Redesigning a minibinder for D-dopachrome decarboxylase

The binder covers a patch of D-dopachrome decarboxylase made up of a largely hydrophobic stretch near the end of the target chain, together with neighbouring loops and helical segments. The binder has 85 residues and meets this surface with two helices.

Target sequence: MPFVELDTNLPAGRVPAGLEKRLCAAIATILGKPENRVNVAVRPGLAMVVNGSAEPCAQLLVSSIGVVGTAEHNRDHSARLFEFLTKQLDLAQDRIIIRFLPLEPWQIGKNGTVMTFLIGMEDV

Starting binder: SMSLAELERLFERIKRHFYELQAEANVAMAERNALKANGGGLTPEMDRYFRAKLARLGERMLEAVRQLIEVKHMMERRRAELAAQ

Structure prediction before any mutation:
Amino acid sequence: MPFVELDTNLPAGRVPAGLEKRLCAAIATILGKPENRVNVAVRPGLAMVVNGSAEPCAQLLVSSIGVVGTAEHNRDHSARLFEFLTKQLDLAQDRIIIRFLPLEPWQIGKNGTVMTFLIGMEDV
Amino acid sequence: SMSLAELERLFERIKRHFYELQAEANVAMAERNALKANGGGLTPEMDRYFRAKLARLGERMLEAVRQLIEVKHMMERRRAELAAQ
């Protein structure tokens, strides 16, 4: 169950319409998870500094069970996500930072419980 | 070293064990909730018993999930090795 947060100082009008849905589809493909299990928030218009500069930039946080826990996997994810983000946002690679955060099932609340008790094989 | 077929069988065995644990935890939660609903039927002693039982089941389920993730990675590596032949 991936959770994706895209922060950018781009104004809302400069973020392509439907980016949240296209990011869901991209994450589903890149992480090998069902698209309907991907959760996305896009937050434009933020006050941000990346690499010491307030020029147009973005930060992506990708959190998931099982697929973001190794440098090898995350290197592969990073390459694909940078390609997606540079095209979608028209940003240079040095204006984008991606963070990967592996989650344990007990760290995810759902339906009044934790994913430990709800997890299925599509979530592994 | 395990073959892909052996890894697939191991994955299925751990998956079955995980679902057995999950079913046991769901039964325990239902038992606790039934006692709570009967007013005074969930004593402090019984509540401690269920909390401890669910904590142990939760730990065992987390270990099973970690094993499933590891076996899945091993199958990925084995498939990649076979494709490189």
């Amino acid at each position: 169950m991936p959770f994706v947060e895209l922060d950018t100082n781009l104004p809302a009008g400069r973020v392509p319409a439907g980016l949240e849905k296209r990011l869901c589809a991209a994450i589903a493909t890149i992480l090998g998870k069902p698209e309907n299990r991907v959760n996305v928030a896009v937050r434009p218009g933020l006050a941000m500094v990346v690499n010491g500069s307030a020029e147009p930039c973005a930060q992506l946080l990708v959190s998931s069970i099982g697929v973001v826990g190794t440098a090898e996997h995350n290197r592969d994810h990073s390459a694909r996500l940078f390609e997606f983000l540079t095209k979608q946002l028209d940003l240079a690679q040095d204006r984008i930072i991606i963070r990967f955060l592996p989650l344990e099932p007990w760290q995810i609340g759902k339906n009044g419980t934790v994913m430990t008790f709800l997890i299925g094989m599509e979530d592994v | 070293s395990m073959s892909l077929a052996e890894l697939e069988r191991l994955f299925e065995r751990i998956k079955r064990h995980f679902y057995e644990l999950q079913a046991e935890a769901n039964v325990a939660m239902a038992e606790r909730n039934a006692l709570k609903a009967n007013g005074g039927g969930l004593t402090p002693e019984m509540d401690r018993y269920f909390r401890a039982k669910l904590a142990r089941l939760g730990e065992r389920m987390l270990e099973a999930v970690r094993q499933l993730i590891e076996v899945k990675h091993m199958m990925e590596r084995r498939r990649a090795e076979l494709a490189a032949q």

Every structure here, and every gain or loss in binding, is a computational estimate rather than a measurement. Each step makes substitutions in the reference, the best binder so far, and is judged against it.

1. Binder F11 and Y19, on the first helix, both rest against target M121. How does binding change with F to Q at position 11 and Y to F at position 19? Result: The pair erodes predicted binding. No reliable complex emerges, so the new contacts are unknown. Losing either the ring at 11 or the hydroxyl at 19 could be responsible.

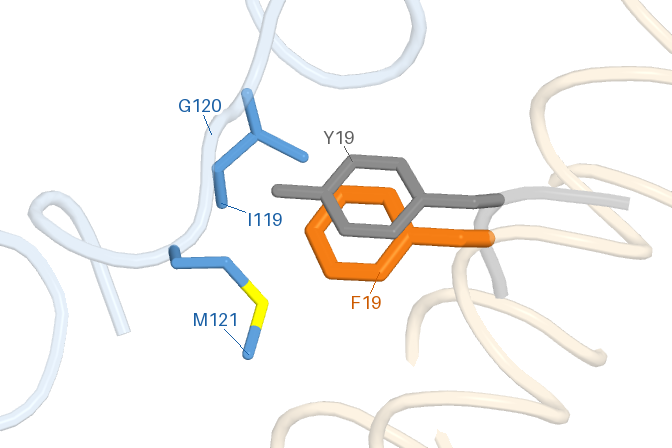
Y to F at position 19 near target I119, G120 and M121, with the old side chain gray, the new one orange and target residues blue. Each close-up shows one of several predicted models, with close polar atoms joined by dashes; only those that persist from model to model count as bonds in the text.

2. On the second helix, binder M61 touches target T116 and F117, and binder L68 touches target M121. What's the verdict on M to A at position 61 with L to N at position 68? Result: Unfavourable, with weaker predicted binding. The binder cannot be placed with confidence. Shortening one hydrophobic side chain and making the other polar plausibly leaves the target's greasy surface less well covered.

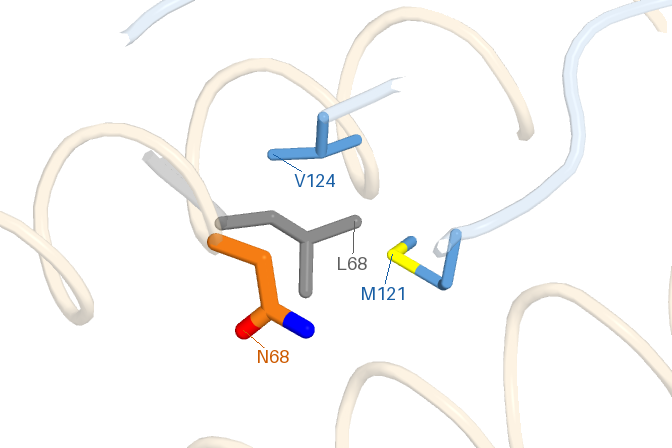
L to N at position 68, beside target M121 and V124.

3. Binder V65 lies against target I119, while binder Q67, also on the second helix, has no lasting target contact. Do V to I at position 65 and Q to M at position 67 strengthen binding? Result: Yes, predicted binding strengthens, and this becomes the reference. Binder I65 keeps target I119 and also reaches target P105, while binder M67 finds no steady partner. The extra carbon at 65 may fill a small gap, though neither substitution is tested alone.

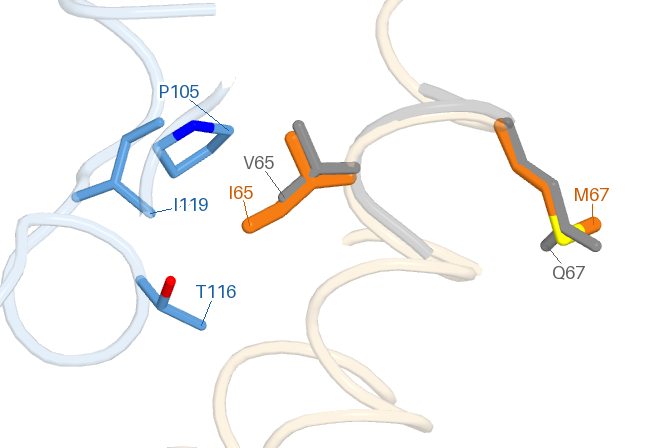
V to I at position 65 and Q to M at position 67, with target P105, T116 and I119.

4. Binder M61 covers target T116 and F117, and binder L68 meets target M121. Do M to Q at position 61 and L to I at position 68 favour or disfavour binding? Result: They strongly disfavour predicted binding. There is no dependable arrangement to inspect. A polar amide may suit target F117 poorly, or isoleucine's branching near the backbone may spoil the fit at 68.

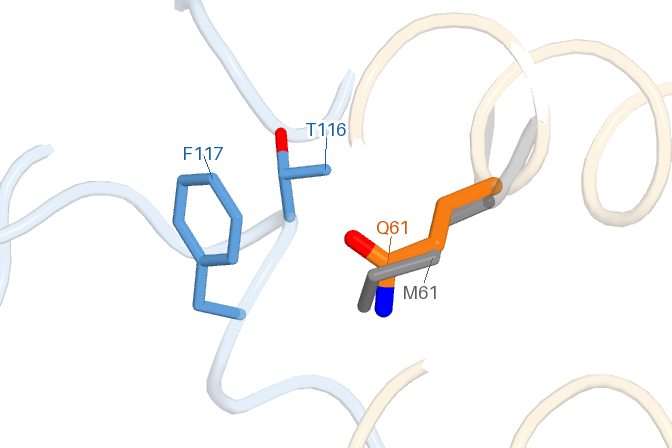
M to Q at position 61 by target T116 and F117, with the variant laid onto the earlier design's pose.

5. Binder Q22, on the first helix, hydrogen bonds to the backbone of target F117 and I119 and leans on F117. Binder L62, on the second, touches target P105, W106 and T116. How do Q to R at position 22 and L to F at position 62 change binding? Result: They sharply erode predicted binding. The binder's placement is uncertain. Both side chains grow, so crowding is possible, but this step cannot assign it to either.

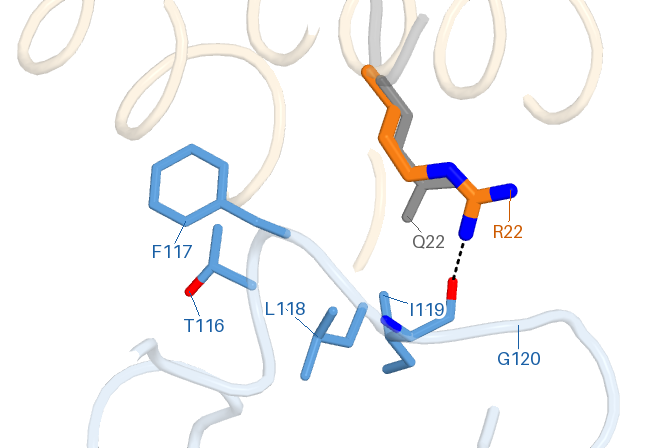
Q to R at position 22, alongside target residues T116 through G120.

6. Binder L62 sits against target P105, W106 and T116. What's the verdict on L to D at position 62? Result: Highly favourable, as predicted binding improves greatly, and this becomes the reference. Binder D62 still touches target W106 and T116 and now hydrogen bonds to T116, while binder R66 gains contact with target E104. Binder F11 loses target M121, and binder Q22 loses its bond and packing with target F117. A short hydrogen-bond acceptor beside the threonine seems worth those losses.

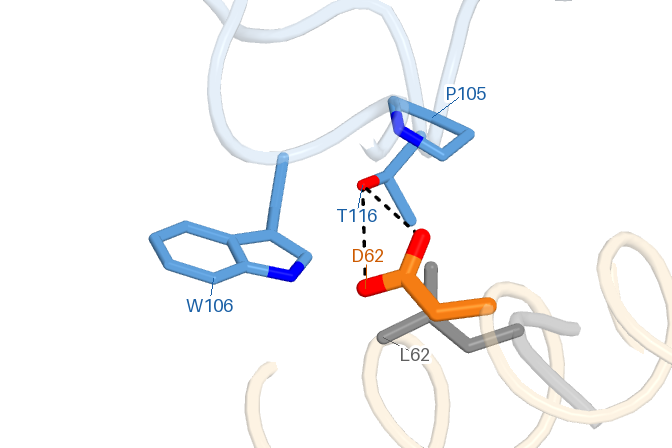
L to D at position 62, with target P105, W106 and T116.

7. Binder I65 nestles against target P105 and I119. Does I to W at position 65 strengthen binding? Result: No, predicted binding gets much weaker. The tryptophan keeps both partners and adds target I65 and V124, and the first helix gains contacts too. However, binder F18, D62 and R66 lose packing with target M121, T116 and E104, respectively. The bulky ring probably shifts the binder out of a better overall fit.

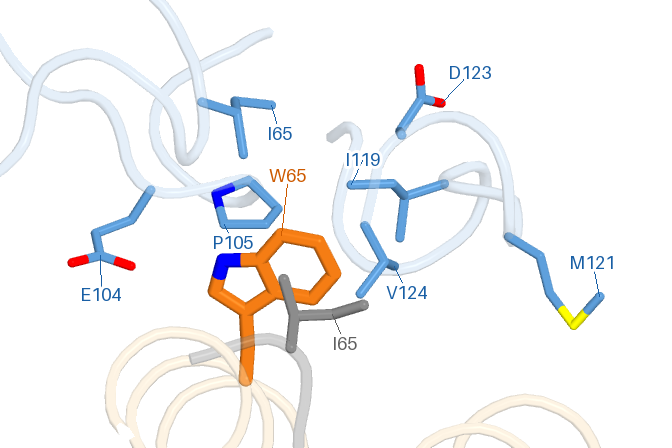
I to W at binder position 65, among target residues including I65, P105, I119 and V124.

8. Binder R66 forms a salt bridge with target E104, and binder L68 contacts target M121. Do R to N at position 66 and L to F at position 68 favour or disfavour binding? Result: They disfavour predicted binding. Binder N66 hydrogen bonds to target E104. Binder F68 keeps target M121 and, like binder I69, gains target V124. The added packing may not repay the lost charge pair, although the two effects cannot be separated.

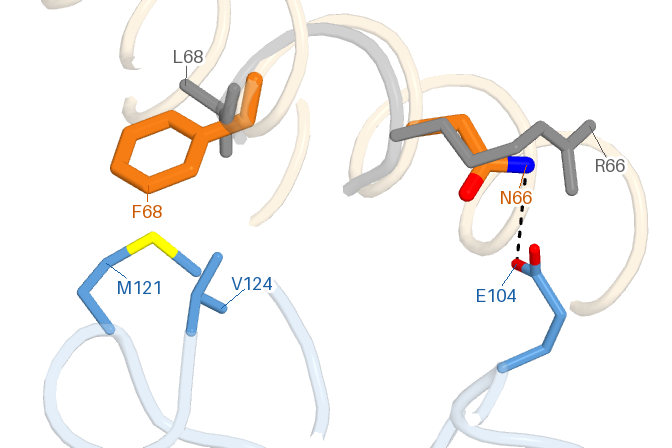
R to N at position 66 and L to F at position 68, with target E104, M121 and V124.

9. Further along the second helix, binder K72 hydrogen bonds to the backbone of target V124, and binder E76 bonds to target H73. How do K to E at position 72 and E to M at position 76 change binding? Result: They erode predicted binding. Binder E72 has no stable contact, and binder M76 touches target H73 without bonding. Losing either hydrogen bond could explain the decline.

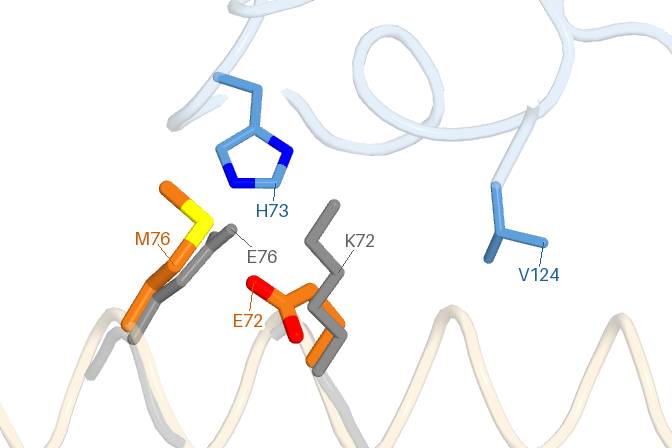
K to E at position 72 and E to M at position 76, with target H73 and V124.

10. Binder D62 touches target W106 and T116 and hydrogen bonds to the latter. What's the verdict on D to I at position 62? Result: Unfavourable, with weaker predicted binding. Binder I62 retains only target W106, and binder R66 stops packing against target E104. Binder F11 and Q22 recover the contacts lost in step 6, which suggests that those matter less than the polar contacts accompanying aspartate.

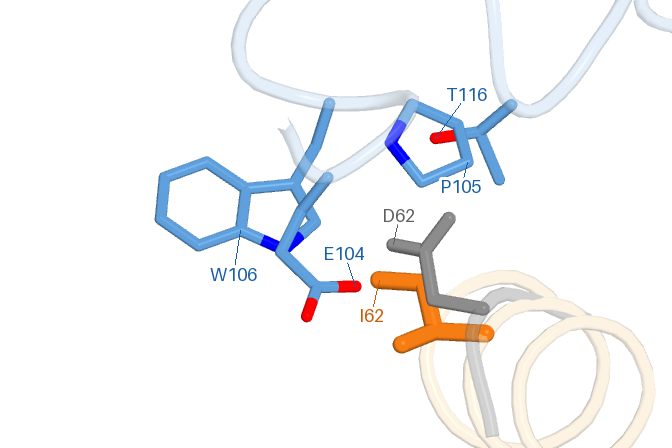
D to I at position 62, with target E104, P105, W106 and T116.

11. Binder D62 bonds to target T116 and touches target W106, while binder K72 bonds to the backbone of target V124. Do D to W at position 62 and K to L at position 72 strengthen binding? Result: No, predicted binding gets far weaker. No trustworthy bound structure results. Replacing hydrogen-bonding partners with hydrophobic groups is a plausible cause, and tryptophan may also be too large here.

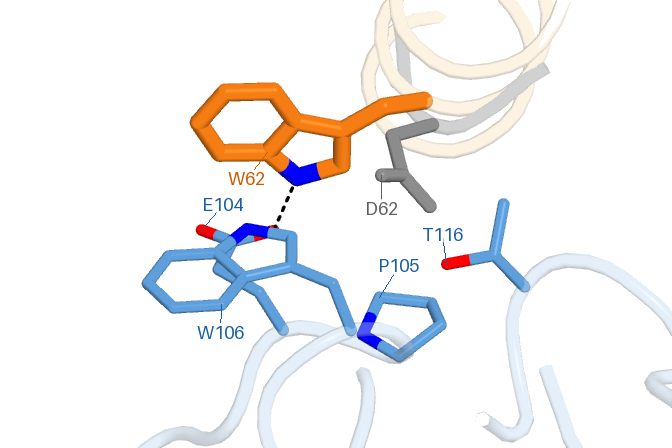
D to W at position 62, with target E104, P105, W106 and T116.

12. Binder R66 pairs with target E104, and binder I69 lies over target G66 in a loop. Do R to I at position 66 and I to S at position 69 favour or disfavour binding? Result: They heavily disfavour predicted binding. Binder I66 meets target P105, and binder S69 and E70 bond to target K33 and the V67 backbone, respectively. The salt bridge disappears, as does binder E76's bond to target H73. Binder D62 now sits near target E104, so repulsion between like charges may add to the cost.

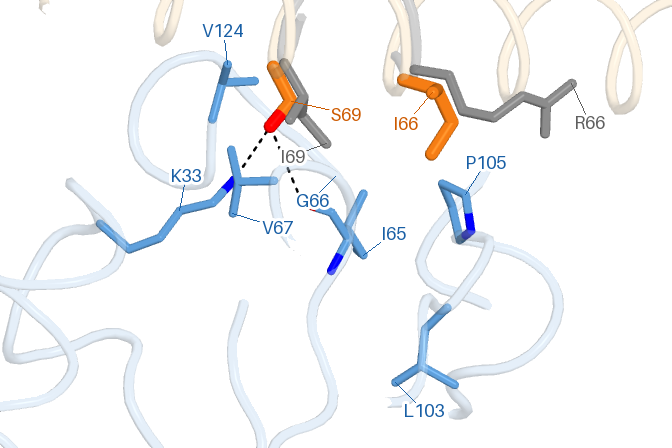
R to I at position 66 and I to S at position 69 near target K33, G66, V67 and P105, with the old binder laid onto the new pose.

13. In the reference, binder Q22 only grazes target F117 and I119, and binder G58, on the second helix, hardly reaches target T116 and F117. How do Q to R at position 22 and G to A at position 58 change binding? Result: They boost predicted binding, and this becomes the reference. Binder R22 hydrogen bonds to the backbone of target T116, F117 and I119 and touches target L118. Binder A58 meets target F117, and binder F11 regains target M121. Arginine's reach and alanine's helix-favouring methyl may both help. In hindsight, phenylalanine at 62 looks the likelier problem in step 5, though the surrounding sequence differs.

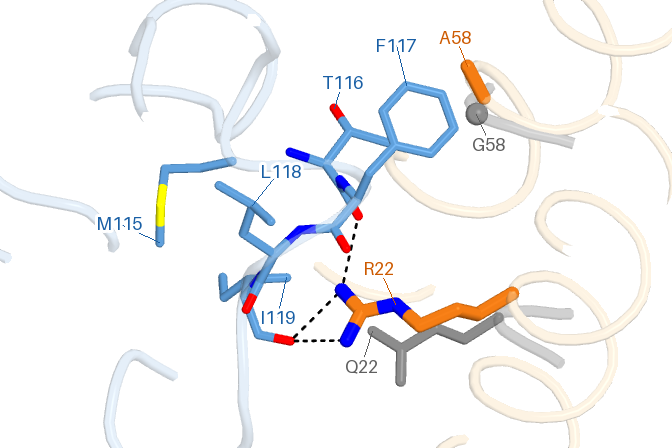
Q to R at position 22 and G to A at position 58, with target M115 through I119.

14. Binder K15, on the first helix, runs alongside target M121. What's the verdict on K to Y at position 15? Result: Unfavourable, as binding is expected to weaken. The tyrosine touches target M121, but binder F18 and Y19 no longer do. Another ring probably displaces those already around the methionine.

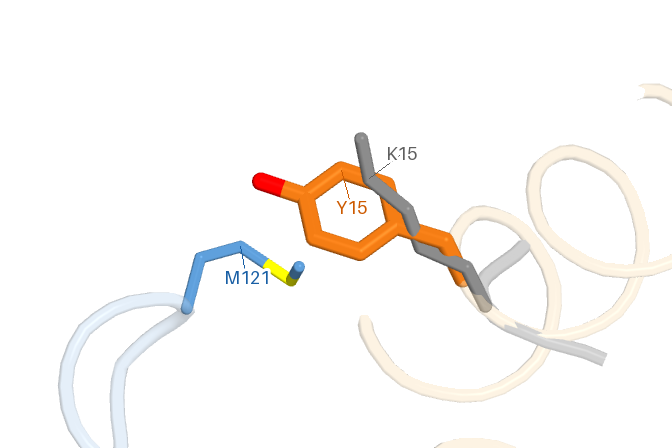
K to Y at position 15, beside target M121.

15. Binder F18 spans target I119 and M121, while binder K72 touches target V124 and bonds to its backbone. Do F to I at position 18 and K to R at position 72 strengthen binding? Result: No, predicted binding gets much weaker. Binder I18 has no steady partner, and binder R72 keeps the bond but not the packing. Binder F11 also loses target M121, and binder R22 loses target L118. The missing ring is a likely contributor, though its effect is not isolated.

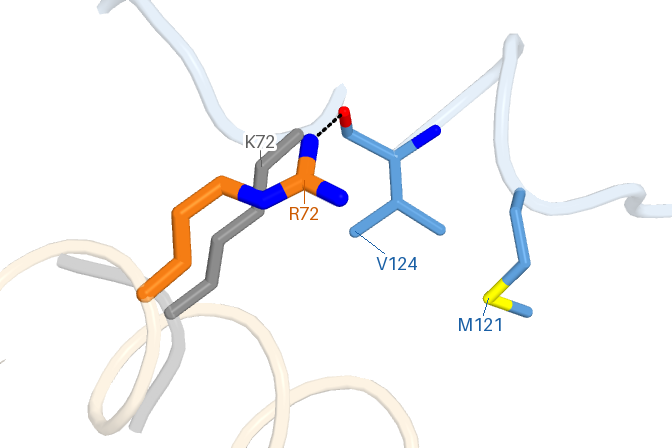
K to R at position 72, with target M121 and V124.

16. Binder A58 and M61 both touch target F117, and M61 also meets target T116. Do A to I at position 58 and M to W at position 61 favour or disfavour binding? Result: They strongly disfavour predicted binding. Both positions keep their partners, and the tryptophan adds a bond to the backbone of target T116. Yet binder D62 loses target W106 and its own bond to T116, and binder R22 loses target L118. The combined bulk seems to push these neighbours out of place.

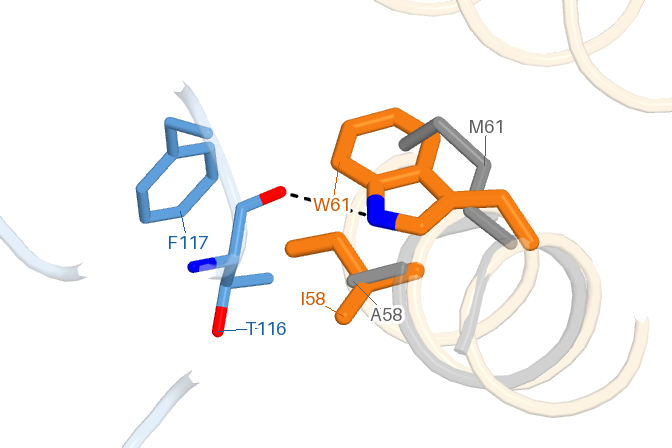
A to I at position 58 and M to W at position 61 by target T116 and F117, with the old binder laid onto the new pose.

17. Binder R22 bonds to the backbone of target T116, F117 and I119 and touches L118, while binder I69 covers target G66. How do R to I at position 22 and I to N at position 69 change binding? Result: They severely erode predicted binding. The complex is too uncertain to reveal contacts. Isoleucine's side chain cannot donate arginine's hydrogen bonds, and asparagine offers less nonpolar surface, so either could contribute.

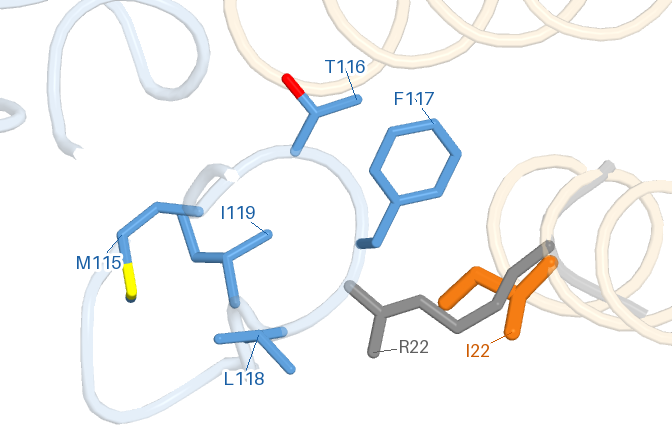
R to I at position 22 by target M115 through I119, with the variant laid onto the earlier design's pose.

18. Binder M61 lies across target T116 and F117. What's the verdict on M to Q at position 61 alone? Result: Very unfavourable, with far weaker predicted binding. Glutamine only brushes those residues. Since it is similar to methionine in length, the loss probably reflects a need for nonpolar packing, consistent with steps 2 and 4.

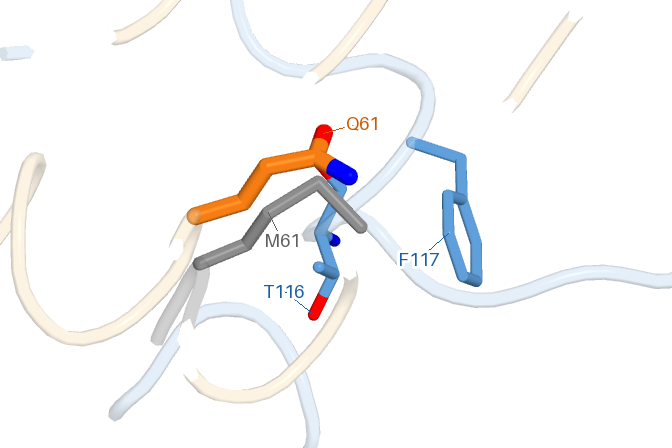
M to Q at position 61, with target T116 and F117.

The best design overall comes from step 13 and is predicted to bind far better than the start. It carries Q to R at position 22, G to A at 58, L to D at 62, V to I at 65 and Q to M at 67.

Final binder: SMSLAELERLFERIKRHFYELRAEANVAMAERNALKANGGGLTPEMDRYFRAKLARLAERMDEAIRMLIEVKHMMERRRAELAAQ

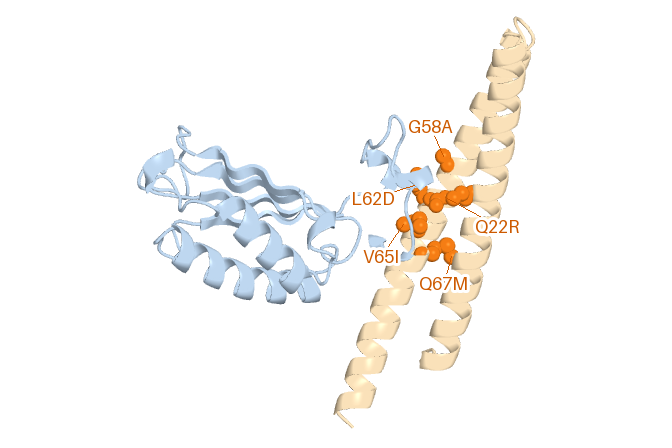
The whole final complex, with the target pale blue, the binder pale orange and side chains that differ from the start as orange spheres.

What does this target want from a binder? The predictions favour closely fitted hydrophobic side chains: binder A58 and M61 against target F117, binder I65 against target P105 and I119, and binder F18 across target I119 and M121. Binder F11, K15, Y19 and L68 also surround that methionine, and binder I69 covers target G66.

Around this core, they favour specific polar partners: aspartate at 62 for target T116, arginine at 22 for the target backbone, arginine at 66 for target E104, and lysine at 72 for target V124. The evidence is clearest at binder positions 15, 61, 62 and 65, where substitutions are tested alone.

The predictions argue against glutamine at 61, hydrophobic replacements at 62, and large rings at 15 or 65. Paired substitutions also caution against giving up the polar partners or enlarging 58 and 61 together. On this surface, a bigger side chain can gain contacts of its own while costing its neighbours theirs.